User: A tryptophan, the last of three crowded into a short stretch of strand, stands out at this site on an SMI1/KNR4 family protein from Actinomycetes. The binder is a nanobody.

Target: MGYELHVTRAAEYYESEEHPIALDEWLAYAERSPTLTQGGWIWWDEDRHPFYVFTCGDGSVVSLTWFEGAIEIKGHFDGDAYREFGGLAEDFQASLQGDDGERYTPSGALPPSH

Starting nanobody: QVQLQESGGGLVQAGGSLRLSCAASGTISRIKVEGWYRQAPGKQREWVAGITGSGRTMYADFVKGRFTISRDNAKNTVFLQMNSLKPEDTAVYYCNRENYGSSSGRDPWGKGTQVTVSS

In silico complex, binder last:
Amino acid sequence: MGYELHVTRAAEYYESEEHPIALDEWLAYAERSPTLTQGGWIWWDEDRHPFYVFTCGDGSVVSLTWFEGAIEIKGHFDGDAYREFGGLAEDFQASLQGDDGERYTPSGALPPSH
Amino acid sequence: QVQLQESGGGLVQAGGSLRLSCAASGTISRIKVEGWYRQAPGKQREWVAGITGSGRTMYADFVKGRFTISRDNAKNTVFLQMNSLKPEDTAVYYCNRENYGSSSGRDPWGKGTQVTVSS
Repeated sequence: MGYELHVTRAAEYYESEEHPIALDEWLAYAERSPTLTQGGWIWWDEDRHPFYVFTCGDGSVVSLTWFEGAIEIKGHFDGDAYREFGGLAEDFQASLQGDDGERYTPSGALPPSH
Repeated sequence: QVQLQESGGGLVQAGGSLRLSCAASGTISRIKVEGWYRQAPGKQREWVAGITGSGRTMYADFVKGRFTISRDNAKNTVFLQMNSLKPEDTAVYYCNRENYGSSSGRDPWGKGTQVTVSS
């Protein structure tokens, strides 16, 4: 189903515009990344922006798209993907959050519940 | 519970136009993005266009300039104006909405509406 991850500097990912990752900041990072490749283009209003992909060990493709101050991550996630995105969040001094409020560590692990 | 209903599909010659509608019923809350998707036989469903709660539009590169997404908030309806249609646009078109804060994050898919573009 449509479970997504979010790289955000905000306490809640739906508040990302209040504590944004800048678009130019993201593009510079993604362009230099050894693990992300450009997957294509998205038109935002009249501007064209690249989106990036991460290919999992099983061949599944995960897309990464900047959206309103956060990085939106969609696809099938394996352990390599979670580790990649935890590191990405750390590189931005941000957190990796799931749709349901999950807070992943920089290693991509979900802390034990109490 | 939200129910989505697509309409406006049909058979059209290449170069023609169609306007798809997506009516939503039920409680509307924290909508992140409303979008159009399509799926041709034997292919994966692919994203086509989206519109945010604030009205910003997004398009896949292969439809930019030909398709226009819009929303009528009073009618809780999203539209996809499809111009300059090509045979490769033939697919079942679905609308869907991404919502904030639920475990699924997305409304259930509708039945879709068939678009067939003949040469």

How do they meet?

Expert: That tryptophan is the target's W44. The nanobody's CDR2 lies against it and nearby F67, while CDR1 and CDR3 reach the target's Y14, and several salt bridges surround these aromatic contacts. Numbering is sequential along each chain, with no antibody scheme. All structures and effects here are computed, not measured by experiment.

User: Taking the starting nanobody as the baseline, does binding survive the swap R30L?

Expert: No, it is predicted to weaken. R30, in CDR1, rests against the target's Y14, and with leucine the design has no reliable placement. Arginine can lay its flat, charged tip on an aromatic ring, which leucine cannot imitate.

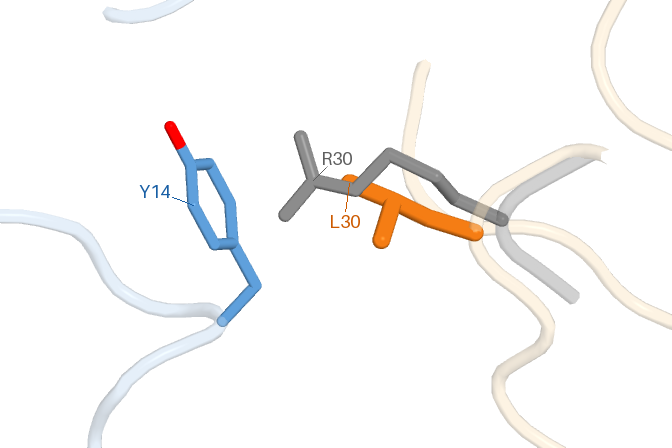
R30L beside target Y14, with the old side chain gray, the new one orange and target residues blue. In every panel, a dashed line is a polar contact in that particular model; the text follows the consensus of the predictions, so the two can differ.

User: Does M58F undermine what the baseline does well?

Expert: Yes, the prediction is that it does. M58, in CDR2, touches the target's W44 and F67, but the phenylalanine design finds no convincing pose. A rigid ring may be hard to fit where methionine can bend.

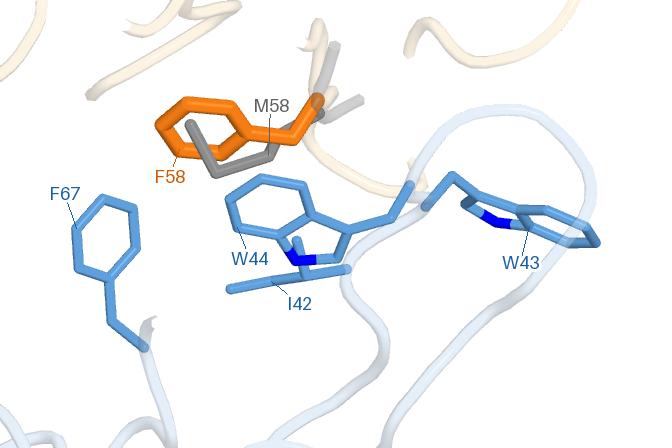
M58F with target I42, W43, W44 and F67.

User: Where does Y100H stand relative to the baseline?

Expert: Behind it in predicted binding. Y100, in CDR3, nestles against the target's Y13 and Y14. Histidine leaves the pose uncertain, perhaps because its smaller, more polar ring covers those tyrosines poorly.

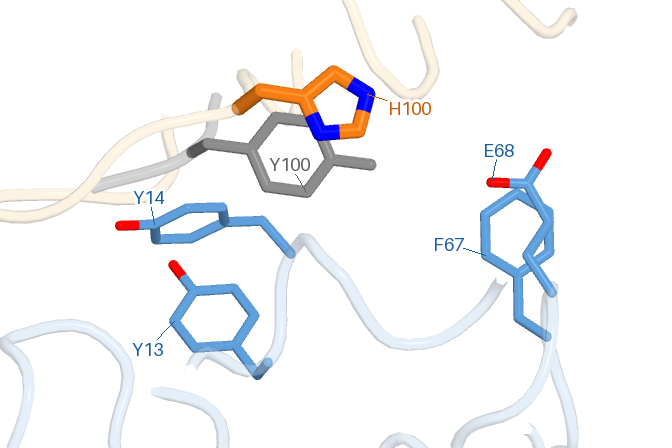
Y100H with target Y13, Y14, F67 and E68.

User: Is S102F likely to strengthen binding?

Expert: No, it is predicted to be about neutral. S102, in CDR3, only grazes the target's D99 and D100, and so does phenylalanine. Aspartates offer a greasy ring little to settle on.

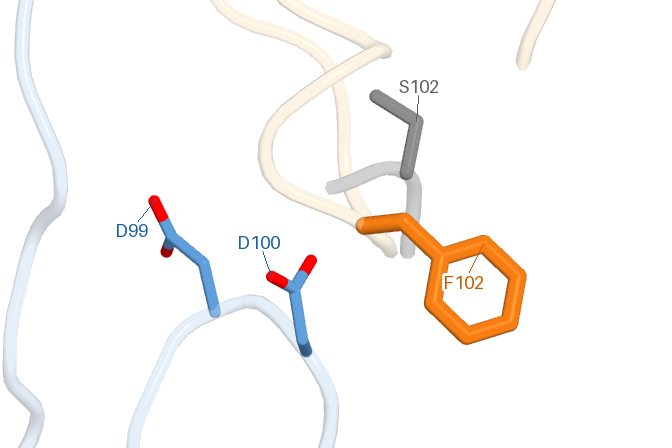
S102F near target D99 and D100.

User: Does Y59G make a better or a worse binder?

Expert: A worse one, as modelled. Y59, in CDR2, forms a backbone-to-backbone hydrogen bond with the target's W43 and also leans on that residue. With glycine, no dependable pose emerges. It removes the ring and loosens the backbone, and either could be responsible.

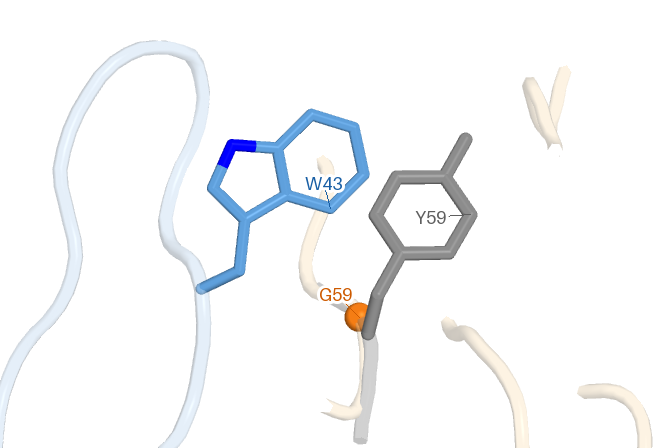
Y59G beside target W43.

User: Is binding lost with S102K?

Expert: No, predicted binding is preserved. Serine skims the target's D99 and D100, and lysine skims only D99. Despite the opposite charges, no salt bridge appears, so S102 stays.

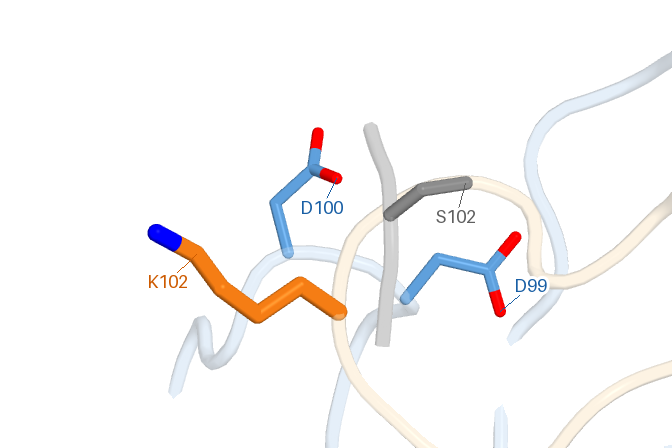
S102K near target D99 and D100.

User: Does binding come through R30V intact?

Expert: No, the computed binding weakens sharply. Arginine's contact with the target's Y14 gives way to an unresolved pose. Valine is short and uncharged, and probably cannot reach the ring in the same way.

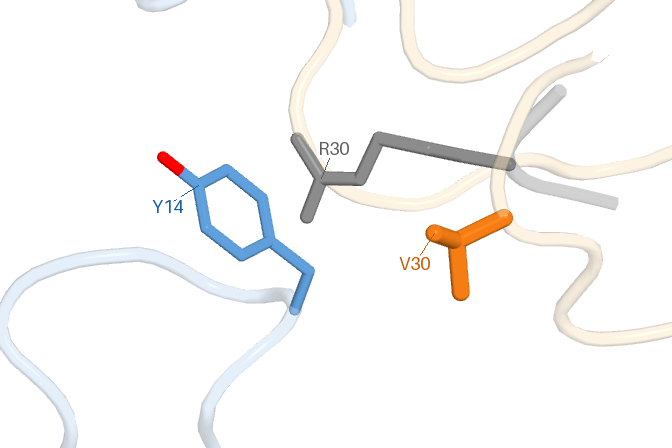
R30V beside target Y14.

User: Does R30S undercut the baseline?

Expert: Yes, it is expected to. Serine is polar, yet this design also lacks a trustworthy pose. Polarity alone does not seem to replace arginine's long reach and charge at the target's Y14.

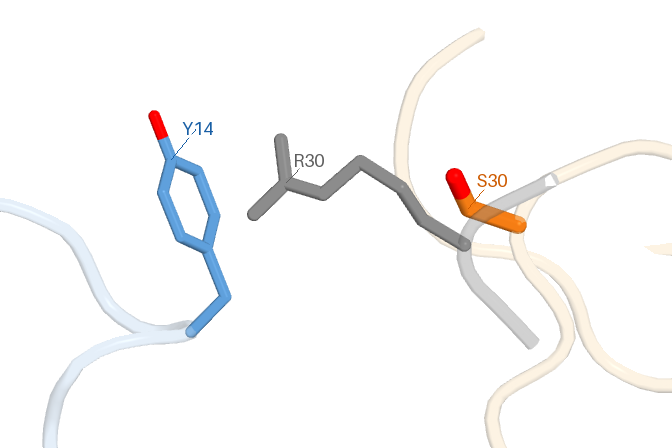
R30S beside target Y14.

User: How does T52H compare with the baseline?

Expert: It falls behind in the predictions. T52, in CDR2, sits against the target's F67, and with histidine the nanobody cannot be placed with confidence. The spot may suit a compact side chain better than a ring.

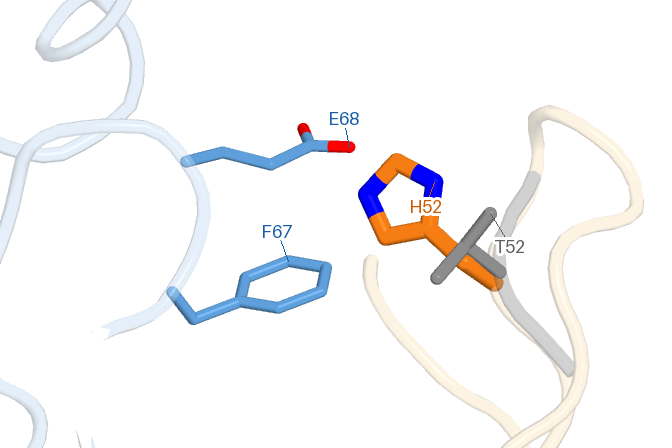
T52H with target F67 and E68.

User: Should Y100G strengthen binding?

Expert: No, a large loss is predicted. Glycine removes the whole side chain that meets the target's Y13 and Y14, and no clear pose remains. Together with the histidine design, this suggests that a full-sized aromatic ring matters here.

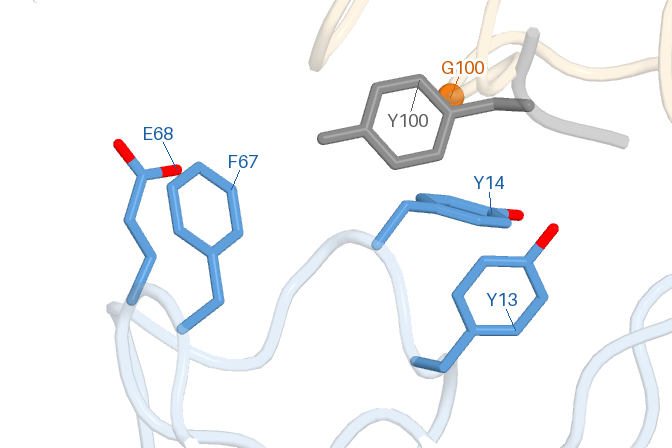
Y100G with target Y13, Y14, F67 and E68.

User: Is the binder better or worse with R30Y?

Expert: Much worse, by prediction. Tyrosine might in principle stack on the target's Y14 where arginine lies, but the pose is doubtful. Leucine, valine, serine and tyrosine all trail arginine, so this starting pose may rely on its combination of length and positive charge.

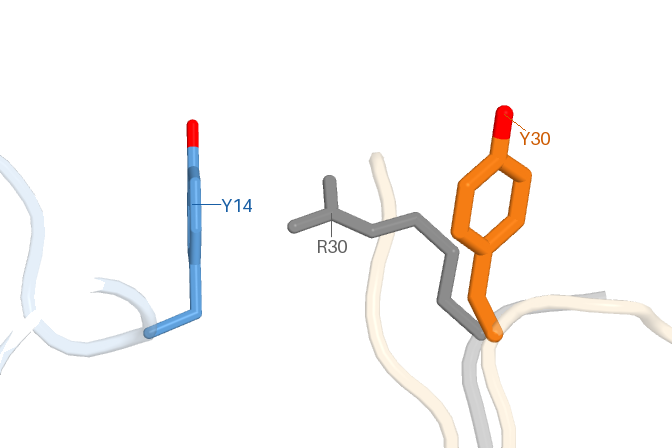
R30Y beside target Y14, with the variant laid onto the earlier design's pose.

User: Does M58G cost any binding?

Expert: No, predicted binding is gained, and this design becomes the baseline. Methionine presses on the target's W44 and F67, whereas glycine just brushes W43 and W44, and the pose shifts. The nanobody's W47 now meets the target's W44, while its R56 rests on target D45 and gains a salt bridge to E68.

In exchange, the nanobody's R30 leaves target Y14, its K32 loses a salt bridge to target E4, and its K64 loses a hydrogen bond to the backbone of target D45. Since phenylalanine does worse here and glycine better, removing bulk probably lets the neighbors settle around the target's W44.

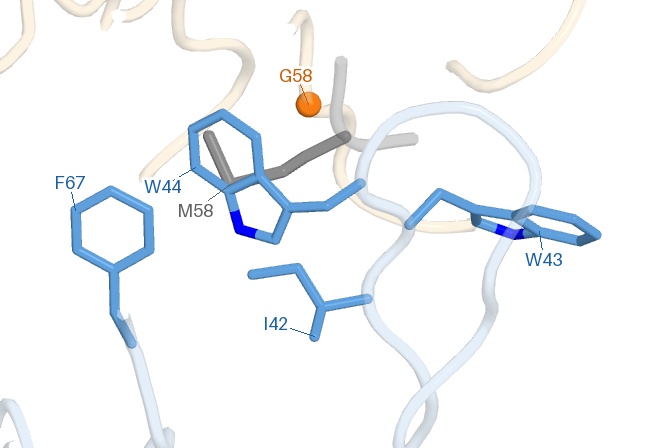
M58G with target I42, W43, W44 and F67.

User: With G58 in place, does binding survive K32R?

Expert: Yes, and it is predicted to improve greatly, so the swap is carried forward. In the shifted pose, K32 of CDR1 simply lies against the target's Y14. Arginine keeps that contact, hydrogen-bonds to the Y14 backbone, reaches F67 and forms a salt bridge with E17. The charge is unchanged, so the likely advantage is its broad, flat tip, which can lie against rings while donating several hydrogen bonds.

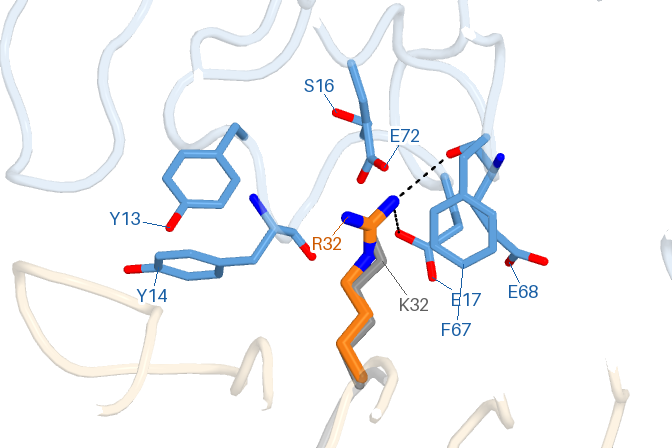
K32R with target Y13, Y14, S16, E17, F67, E68 and E72.

User: Does R106Y undermine the new baseline?

Expert: Yes, computed binding drops. R106, in CDR3, forms salt bridges with the target's E4 and D99 and lies along D99. Tyrosine keeps only the packing. Elsewhere, the nanobody's R32 loses its bonds to target E17 and the Y14 backbone, and its Y100 loses a hydrogen bond to E17. The positive charge may help steady the wider interface.

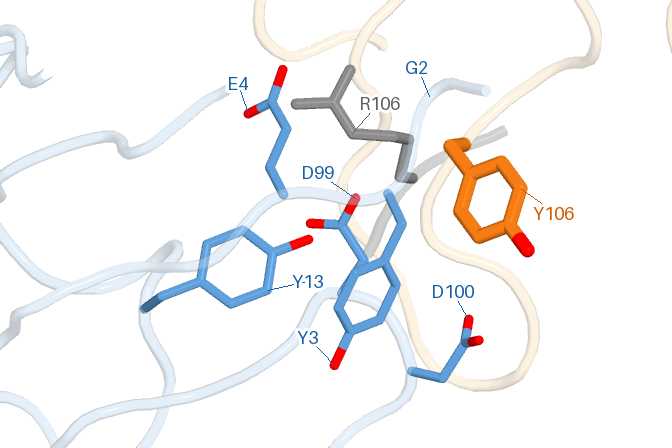
R106Y with target G2, Y3, E4, Y13, D99 and D100.

User: Where does R106E stand against the baseline?

Expert: Far behind in predicted binding. Glutamate gives up the salt bridges to the target's E4 and D99 and holds no lasting contact. The same R32 and Y100 bonds vanish as with tyrosine, and the nanobody's E98 ends up near the like-charged target D99. This acidic patch appears to favor a positive partner, and a negative one least of all.

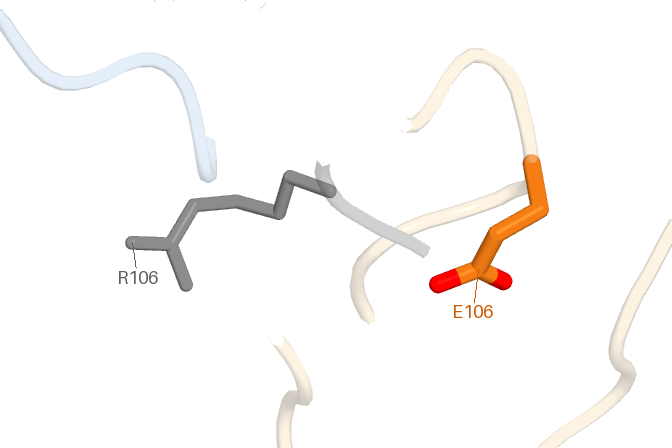
R106E, with the old binder laid onto the new pose and no target residue close enough to be drawn.

User: Is G105R likely to strengthen binding?

Expert: Yes, the predictions say so, and it joins G58 and R32 in the baseline. G105, in CDR3, hardly reaches the target's Y13 and Y14. Arginine forms a salt bridge with the target's E12 and spreads across Y13, Y14, D99, D100 and G101. The nanobody's R32 loses its hydrogen bond to the Y14 backbone, but filling a space lined with rings and acids apparently outweighs that.

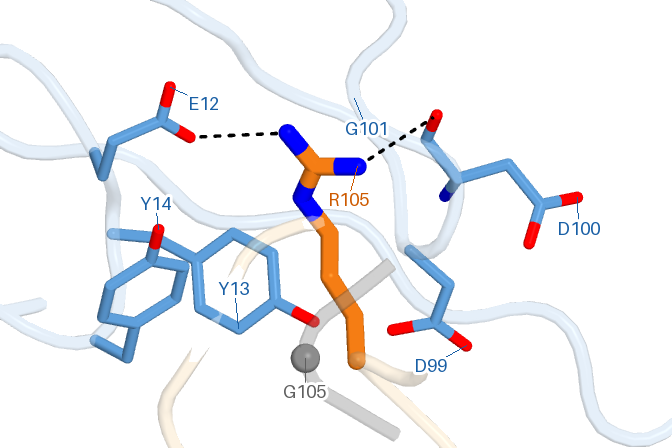
G105R with target E12, Y13, Y14, D99, D100 and G101.

User: Does Y59F make the binder better or worse?

Expert: Neither; it stays comparable in the model, and Y59 is kept. Tyrosine and phenylalanine make the same backbone hydrogen bond with the target's W43, so the hydroxyl seems dispensable. Glycine's poorer showing comes from the earlier pose, where Y59 also packs against W43.

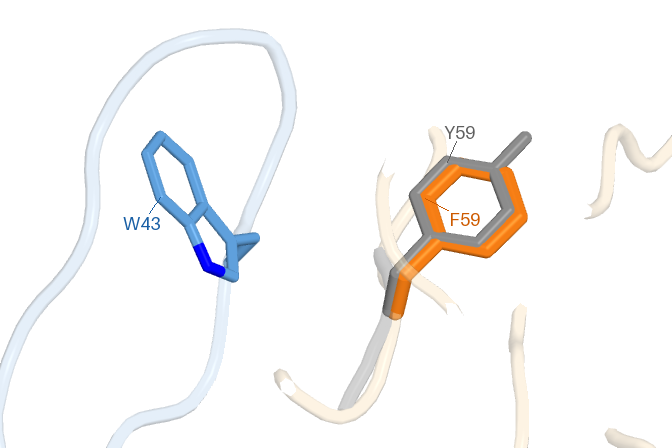
Y59F beside target W43.

User: Is binding lost with G101E?

Expert: No, it is expected to hold about level, and the baseline stands. At this CDR3 position, glycine and glutamate both make only glancing contact with the target's Y14. The nanobody's E98 stops touching target Y13, with no evident cost. An acid seems tolerable at this marginal spot.

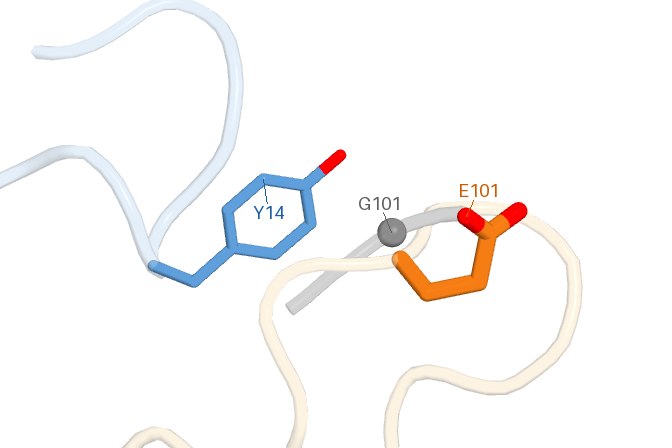
G101E near target Y14.

User: Does binding survive I51Y?

Expert: Yes, predicted binding is intact but no better, so I51 stays. In CDR2, isoleucine and tyrosine alike scarcely touch the target's W44, and the larger ring finds no new partner.

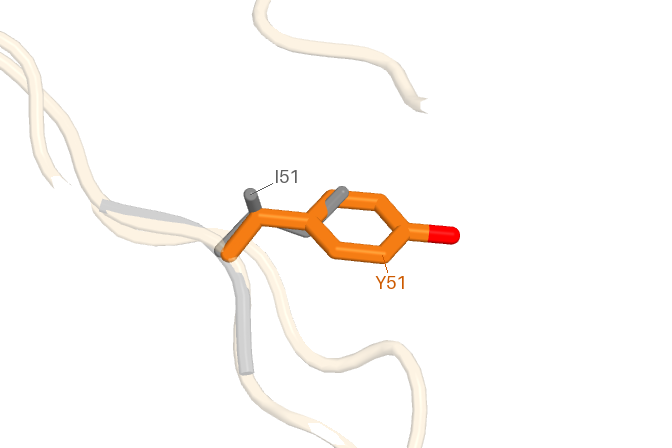
I51Y, with no target residue close enough to be drawn.

User: Which design is best overall?

Expert: The one carrying M58G, K32R and G105R. Its predicted binding is far better than the starting nanobody's, and its interface is modelled with confidence.

Final nanobody: QVQLQESGGGLVQAGGSLRLSCAASGTISRIRVEGWYRQAPGKQREWVAGITGSGRTGYADFVKGRFTISRDNAKNTVFLQMNSLKPEDTAVYYCNRENYGSSSRRDPWGKGTQVTVSS

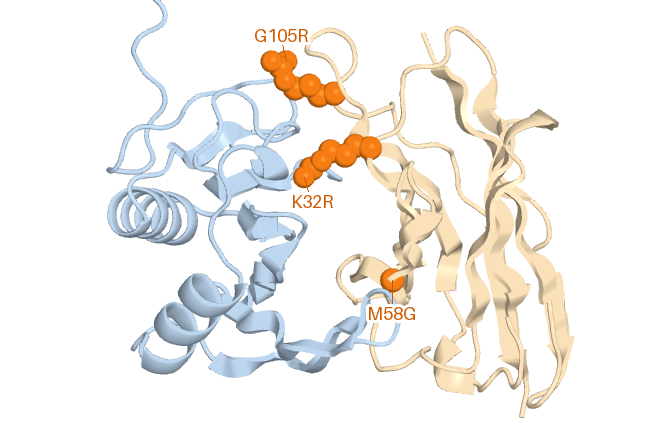
The whole final complex, with the target pale blue, the binder pale orange and the side chains that differ from the start as orange spheres.

User: What does this target want from a binder?

Expert: The predictions favor arginines where the target mixes aromatic rings with acids. In the final design, the nanobody's R32 lies on target Y14 and F67, with its salt bridge now to E72. Its R105 covers target Y13 and Y14 and pairs with E12, and its R106 pairs with target E4 and D99. Tyrosine is favored at nanobody position 100, against target Y14.

Around the target's W44, they favor leaving room: glycine at nanobody position 58 and compact threonine at 52, with the nanobody's W47 and R56 also packing on that tryptophan. The backbones of nanobody T57, Y59 and D61 hydrogen-bond to those of target D45, W43 and W41, and either tyrosine or phenylalanine serves at 59.

On the nanobody, they disfavor losing the positive charge at 106, and especially reversing it. In the starting pose, they also disfavor rings at 52 or 58, a smaller residue at 100, glycine at 59 and every replacement tried for R30, although R30 leaves the target's Y14 once the pose shifts. The swaps at 51, 101 and 102 change little, so added bulk or charge seems to pay only where it reaches a suitable partner.